# Designing a minibinder for a Thermoprotei ACT domain-containing protein

Our target is an ACT domain-containing protein from Thermoprotei.

Target sequence: MGRDLRGGVKPIETFRIDRSPELEAKNIARELCSKKMVSLLIKVSDQSVLDRVIKALIREGVSIFAADNKEDIVILYLTRRDKKGCSELVSSL

Starting binder sequence: MESAEEKFERFLRIRARAAEKIKKGKKVRVKIGDVDFYLYAARENGREVLVFFLLEKDPEEMSEDTARFIVDLAINRNVRVIFAPREFLLQ

The two are predicted to dock like this:
């Protein structure tokens, strides 16, 4: 019989700040429980959003592996080294 | 065309090369605020890439000050910044 194989490698997912930096940081931290790296695009012209994003990412235990700047966009490549609590995060304990 | 995973692997190779150069005595030391780094500068596709190795204790989590520095540098110098934990100097 054929095998349904599936172990394809997917591209690194890219995120944006649509609503709240704090909510997006939590979502990114959750995504990094199963993903090695994600990217996040932020407009450099937005002052307080950028500051809030940095604070929120650090609070969630997310680290910056690399940063790139292209025109008005900062591209952050994000990782998570300590995945403690990933299996406990959503389970209602 | 280069996938995101291929970009990630390329960044890892640049970081490893920088670590080897620093270990062999190419130690450019910089202090930014109260944080000390070793700096290695490389060129990739005509663009400057800066690799910073933290010299202080390397915590499991990145500090807010370090993250802000990385972002500000990428914005204000229009360069690619790769952050490398100190642990990569101990190999």

Every structure and binding effect we discuss is predicted by computation, and none is measured in a laboratory.

## Helix 2 and the strand pairing

With the starting design as our baseline, we begin with M62L/E64D/V81A, which ranks far lower. In the baseline, the binder's loop residue M62 rests on target I58, S63 and I64, while its E64, in helix 2, lies against target K55. Binder V81, in strand 4, pairs backbone to backbone with target A67. The mutant has no reliable pose, so we cannot tell which substitution does the damage.

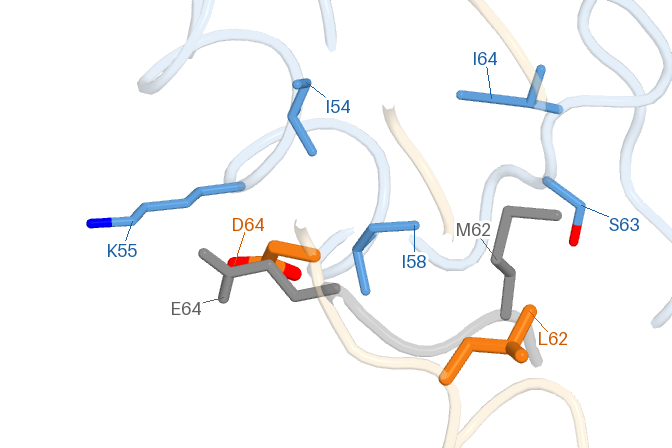
M62L and E64D overlaid on the baseline pose, with old side chains in gray, new ones in orange, and target I54, K55, I58, S63 and I64 in blue. These views use one predicted model apiece and draw its polar contacts as dashes; the text goes by what most predictions agree on, which may be fewer bonds.

Next is I70L/I75M, both in helix 2, and predicted binding is much weaker. Binder I70 only grazes target I64 and A67, whereas binder I75 nestles against target V44 and V74. Both replacements remain hydrophobic, so shape may matter here, although the mutant cannot be placed well enough to check.

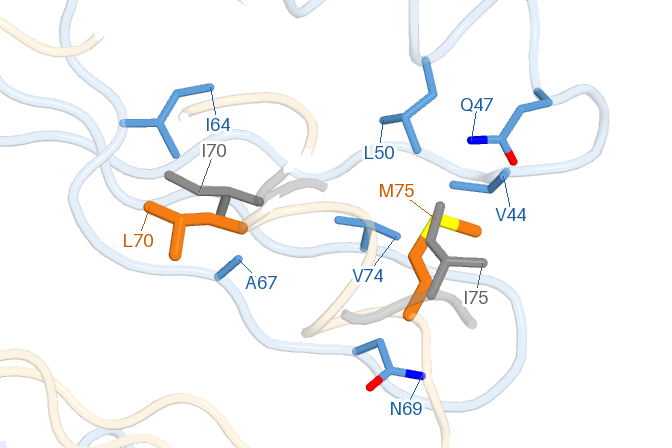
I75M and I70L beside target V44, I64, A67 and V74.

E5Q/A74Y/N78H/P85W scores far below the baseline. Binder E5, N78 and P85 make only glancing contact, but its A74 sits on target A67 and hydrogen-bonds through the backbone to target N69. Tyrosine may be too large for that spot. With simultaneous substitutions and an uncertain mutant pose, that remains a guess.

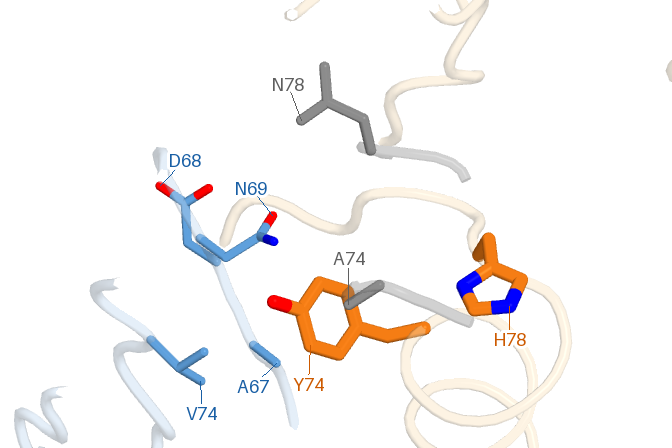
A74Y and N78H with target A67, D68, N69 and V74.

For R15M/V71I/I82M/P85D, the predicted effect is strongly negative. In the baseline, R15 of binder helix 1 lies on target F65, and V71 of helix 2 meets target I54 and L76. Binder I82 and P85 scarcely reach the target. Isoleucine at 71 might crowd its hydrophobic neighbours, but we have no trustworthy mutant complex to separate that from the other changes.

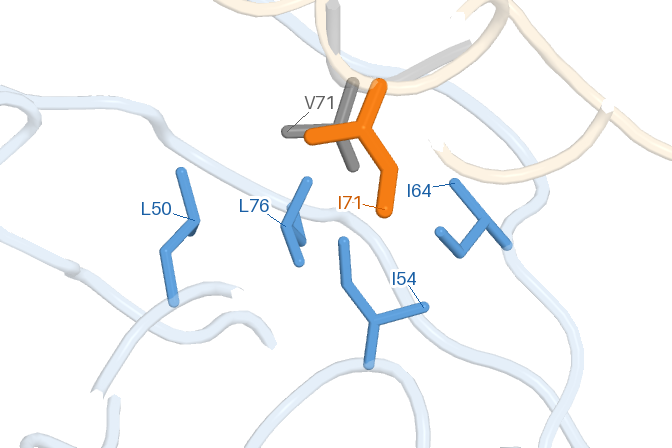
V71I overlaid on the baseline pose, among target L50, I54, I64 and L76.

## Around target F65 and K55

With A4R/L12F/M62K/F83Y, predicted affinity decreases sharply. Binder A4 touches target I12, and binder M62 covers target I58 and I64, so this mutant brings positive charges to nonpolar contacts, a plausible cost. It also enlarges binder L12 and F83, both near target F65. No dependable pose emerges to distinguish these possibilities.

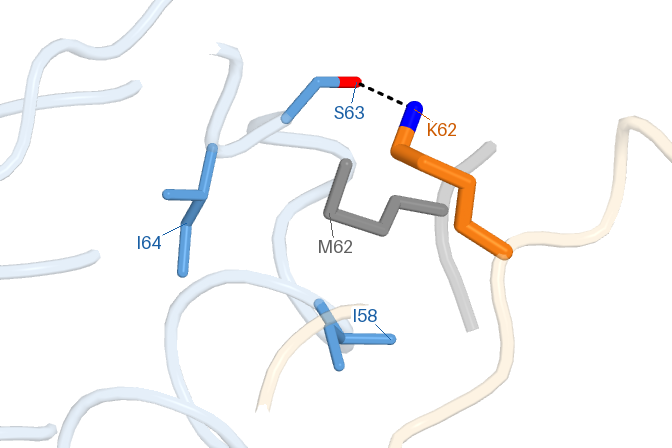
M62K next to target I58, S63 and I64.

S63M/R68M/A74G ranks much lower. In the baseline, binder S63 just brushes target I58, while binder R68 forms a salt bridge with target D51, despite lying near target K55. Methionine cannot make that bridge. Glycine at 74 removes the methyl group facing target A67 and may loosen helix 2. Either could contribute, though the mutant's placement is unresolved.

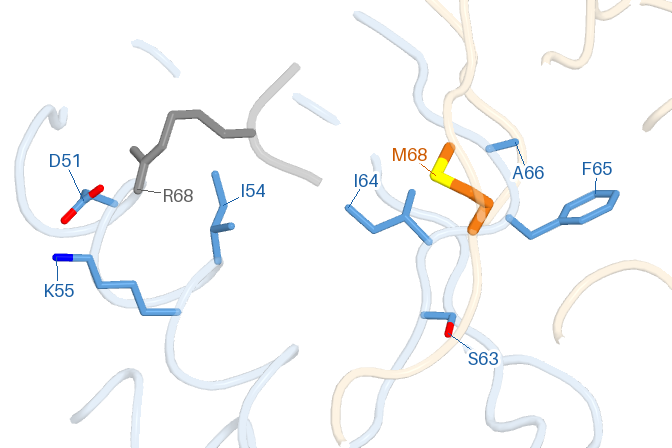
R68M overlaid on the baseline pose, with target D51, I54 and K55.

Predicted binding is far weaker for R15V/F83W. Both original binder residues engage target F65, R15 by packing and F83 by a hydrogen bond between backbones. Valine may lack arginine's reach, and tryptophan may be awkward beside the paired strands. Without a reliable mutant pose, both ideas are inferences.

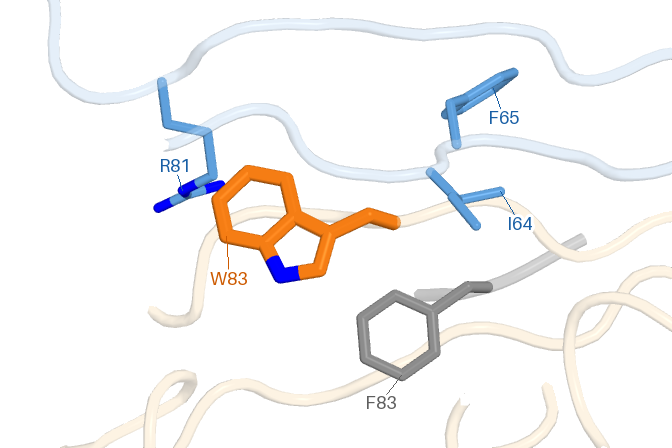
F83W overlaid on the baseline pose, near target I64, F65 and R81.

Then comes E5D/E64T, which scores far below the baseline. Binder E5 only skims target V9, K10 and I12. Binder E64 leans on target K55 but also sits near the like charge of target D51, so removing its charge could cut either way. The mutant cannot be placed with confidence, and the old contacts do not explain so large a drop.

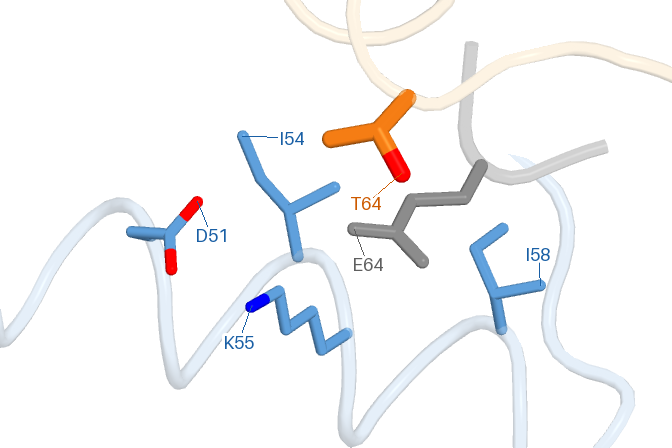
E64T overlaid on the baseline pose, facing target D51, I54, K55 and I58.

## Helix 1 and the target's sheet

K7T/L54K ranks higher and becomes our baseline. In binder helix 1, K7 has no lasting contact, whereas T7 settles against target Y77. A short, uncharged side chain may suit that aromatic surface. Binder position 54, in strand 3, makes no steady contact as either residue, yet we cannot exclude a contribution from it. Elsewhere, binder E5 now meets target V9, and binder E60 is no longer close to the like charge of target D82.

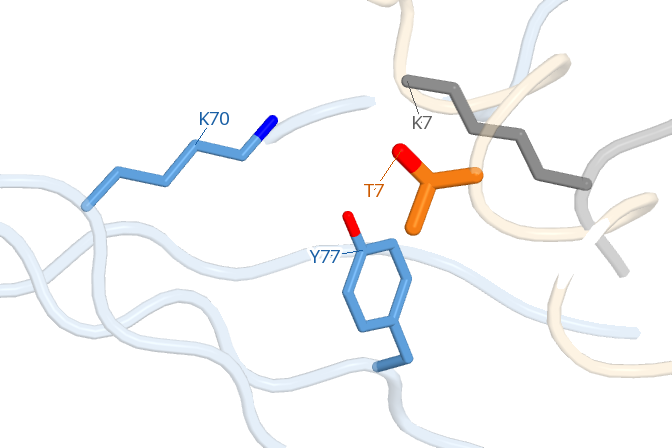
K7T with target K70 and Y77.

On this baseline, the predicted effect of E60D/M62L/A74S is negative. Binder D60 gains a salt bridge to target R81, S74 adds a hydrogen bond to target N69, and binder R68 reaches target Q47 and L50. But L62 gives up most of methionine's packing, binder A67 leaves target I58, and binder I75 loses target V44 and its backbone bond to target N69. The new contacts apparently do not repay the losses.

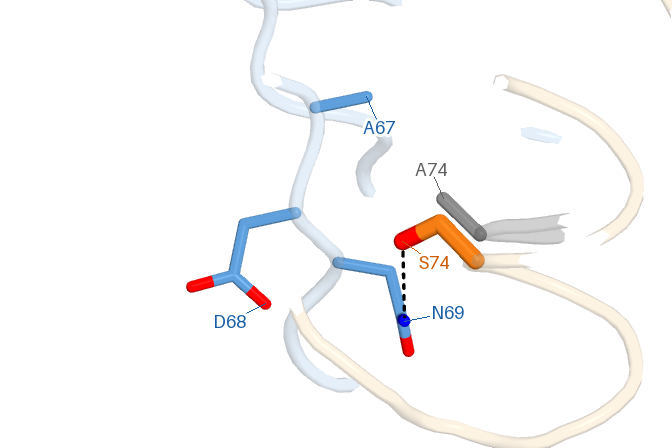
A74S alongside target A67, D68 and N69.

Predicted affinity increases with F8Y/R47K/R80L, and we carry all three substitutions forward. Binder Y8 keeps the ring against target M37 and F65 while trading target I12 for K36. In strand 3, binder K47 preserves the salt bridge to target D68 and hydrogen-bonds to the backbone of target N69. Binder T7 also picks up target M37.

In strand 4, L80 still rests on target D68, shedding both arginine's salt bridge and its closeness to the positive target K70. Relief of that repulsion may help, although no substitution is isolated here. Binder E60, meanwhile, returns toward target D82 and bridges to target K84.

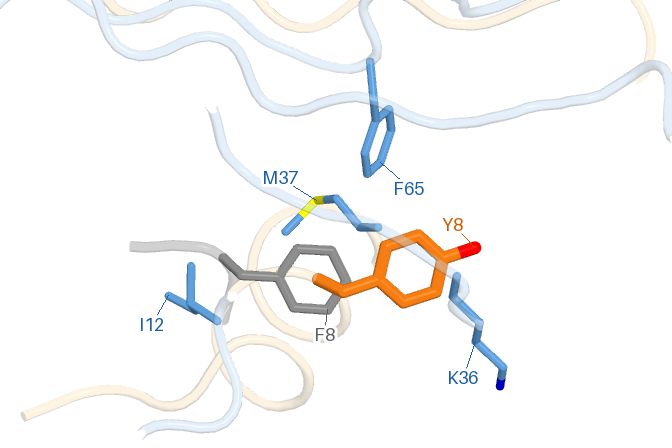
F8Y among target I12, K36, M37 and F65.

## Strand 4 and the hydrophobic face of helix 2

I75V/V81Q/F83I scores far below this new baseline. Valine shortens the binder side chain that reaches target V44 and V74, which may leave a gap. Binder V81 and F83 pair with the backbone of target A67 and F65. Their replacements could in principle make the same bonds, but there is no credible pose to show whether they do.

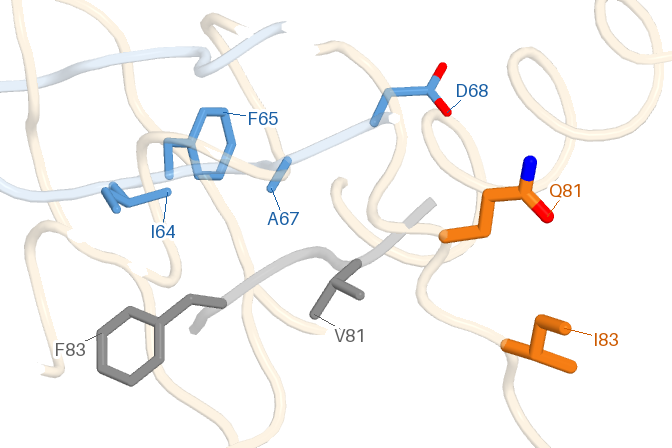
V81Q and F83I overlaid on the baseline pose, along target I64, F65, A67 and D68.

F11W/V71I/P85V has a large negative predicted effect. Binder W11 keeps target F65 and Y77 but exchanges A66 for M37. Binder I71 keeps target I54 and swaps L50 for I64 and L76. V85 loses the proline's contact with target R81, and binder T7 comes off target Y77. The bulkier residues may seat the helices less favorably, but helix 2 also gains packing on target D51 and I54, so the contacts explain the drop only in part.

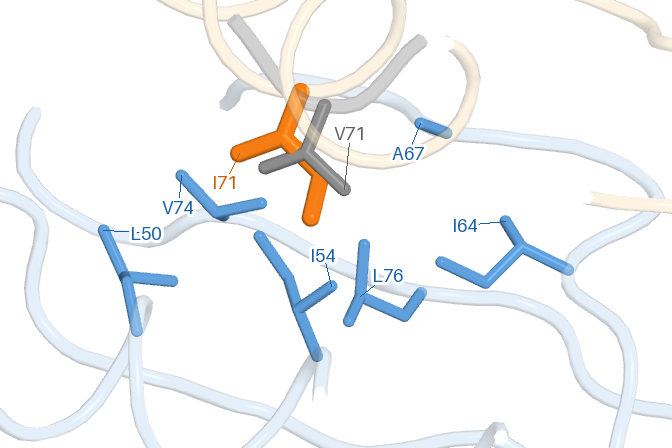
V71I surrounded by target L50, I54, I64 and L76.

With E61Y/V71L/I75E, predicted binding is much weaker. The binder shifts on the target: its residue 71 leaves target L50 and I54 for F65 and T79, and its residue 61 moves from the edge of target I58 to P11. Binder E75 abandons target V44 and V74 and only grazes R81. One likely contributor is the cost of burying a carboxylate against those valines.

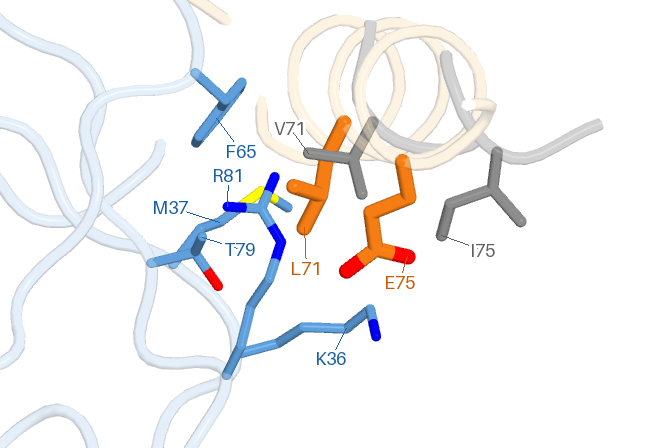
V71L and I75E with target K36, M37, F65, T79 and R81, the old binder overlaid on the new pose.

A67D/D72E/I75P ranks far lower. All three lie in binder helix 2, where A67 touches target I58, I75 meets target V44 and V74, and D72 has no stable partner. We get no reliable pose, but chemistry suggests two problems: aspartate puts charge against a hydrophobic residue, and proline tends to disrupt a helix.

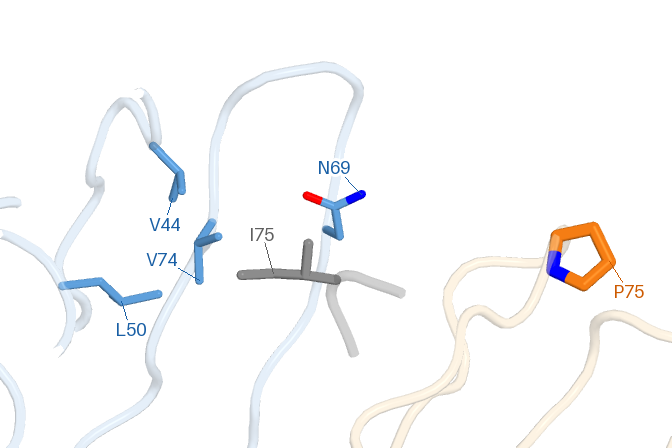
I75P overlaid on the baseline pose, near target V44, L50, N69 and V74.

## Helix 1 and the loop before helix 2

For M1G/F11L/N76K/F83V, predicted binding is stronger, and this mutant becomes the baseline. Binder L11 keeps phenylalanine's partners, target F65, A66 and Y77, and binder V83 keeps the backbone bond to target F65. Neither position needs a ring for those contacts. G1 and K76 have no steady hold on the target. Binder T7 loses target M37, while binder E60 leaves both target D82 and K84. Smaller side chains may fit more easily around target F65, but the contacts offer no clear cause.

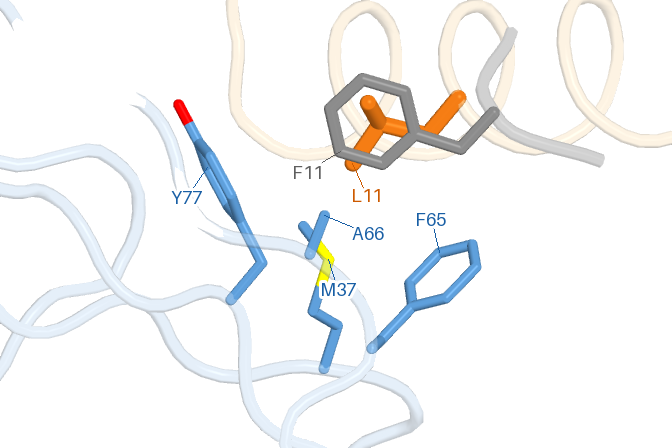
F11L with target M37, F65, A66 and Y77.

A41S/E60D ranks about level with the baseline, which we keep. Binder position 41, in strand 2, has no regular target contact before or after, and D60 loses only a faint touch on target R81. Binder Y8 adds contact with target V9, to no evident benefit.

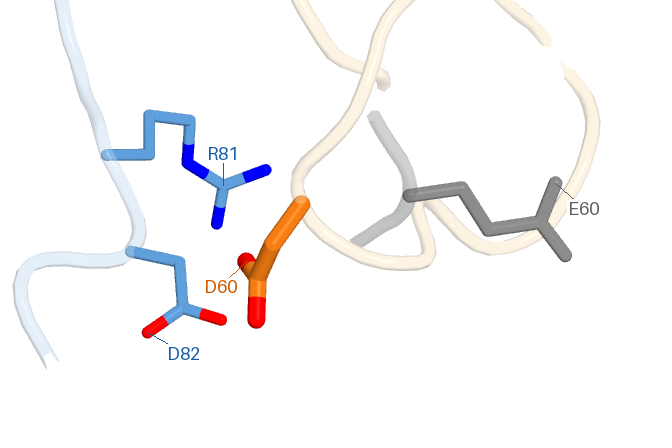
E60D with target R81 and D82.

Predicted affinity is essentially unchanged by M62L/E64S, so the baseline stands. Binder L62 only brushes target I58, S64 keeps target K55 but loses I58, and binder A67 loses I58 too. New hydrogen bonds, from binder E61 to target S63 and from binder R68 to target Q47, may compensate. Notice that M62L also appears in two lower-ranking mutants, which shows how risky it is to blame one member of a group.

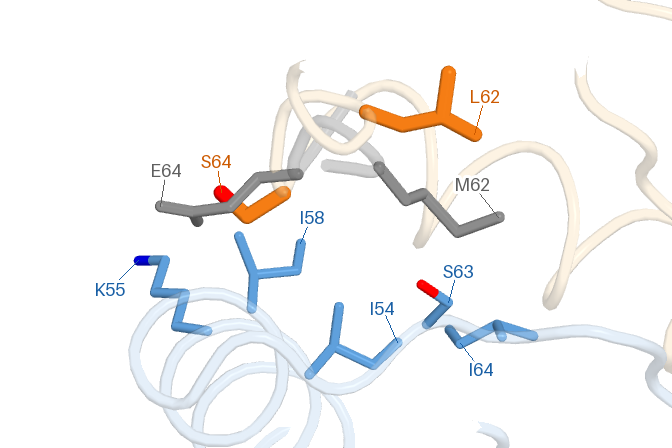
E64S and M62L beside target I54, K55, I58, S63 and I64.

Y8D/S63E has a roughly neutral predicted effect and is not carried forward. Binder D8 loses the ring's contact with target F65, keeps target M37 and forms a salt bridge with target K36. Binder position 63 still hardly reaches target I58. The bridge may offset thinner packing, since binder L11 also loses target A66, and binder M62 and A67 lose target I58.

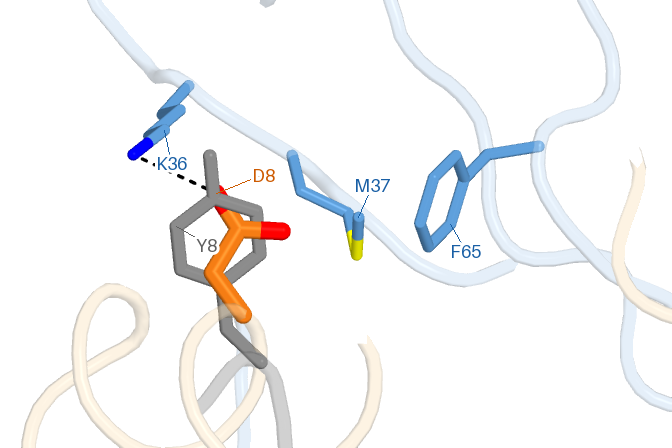
Y8D facing target K36, M37 and F65.

## The whole interface

The best design carries M1G/K7T/F8Y/F11L/R47K/L54K/N76K/R80L/F83V. It ranks far higher than the start, and its interface is predicted with confidence.

Final binder sequence: GESAEETYERLLRIRARAAEKIKKGKKVRVKIGDVDFYLYAARENGKEVLVFFKLEKDPEEMSEDTARFIVDLAIKRNVLVIVAPREFLLQ

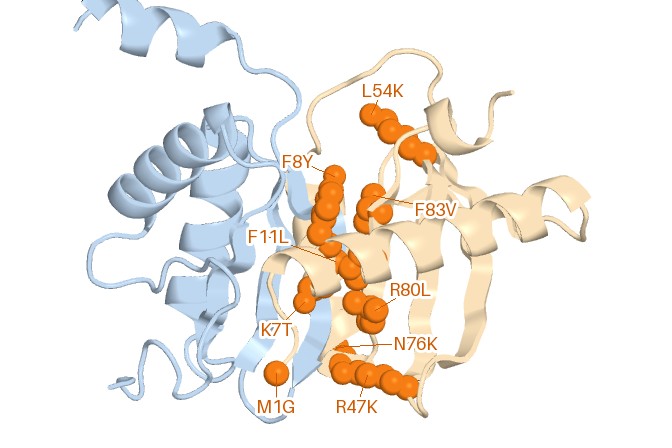
The final complex, with the target in pale blue, the binder in pale orange and the side chains that differ from the start as orange spheres.

So what does this target want? The predictions favor a binder strand that extends its sheet, with V81 and V83 bonding to the backbone of target A67 and F65. Valine serves at both positions, while mutants with tyrosine, tryptophan or isoleucine at 83 rank far lower, always alongside other changes. Near target D68, the favored binder combination is a positive K47 and a nonpolar L80.

They also favor covering target F65, using binder Y8, L11, L12, R15 and I82, with a small T7 against target Y77. Leucine is enough at 11, and position 8 can apparently trade its ring for an acid that pairs with target K36.

On binder helix 2, the preferred face is compact and hydrophobic: A67 on target I58, V71 on target L50 and I54, A74 on target A67, and I75 on target V44 and V74. The preceding loop tolerates some change, but every mutant that alters this face ranks lower. Although none isolates a single substitution, the predictions favor keeping those shapes and avoiding charge, proline or extra bulk there.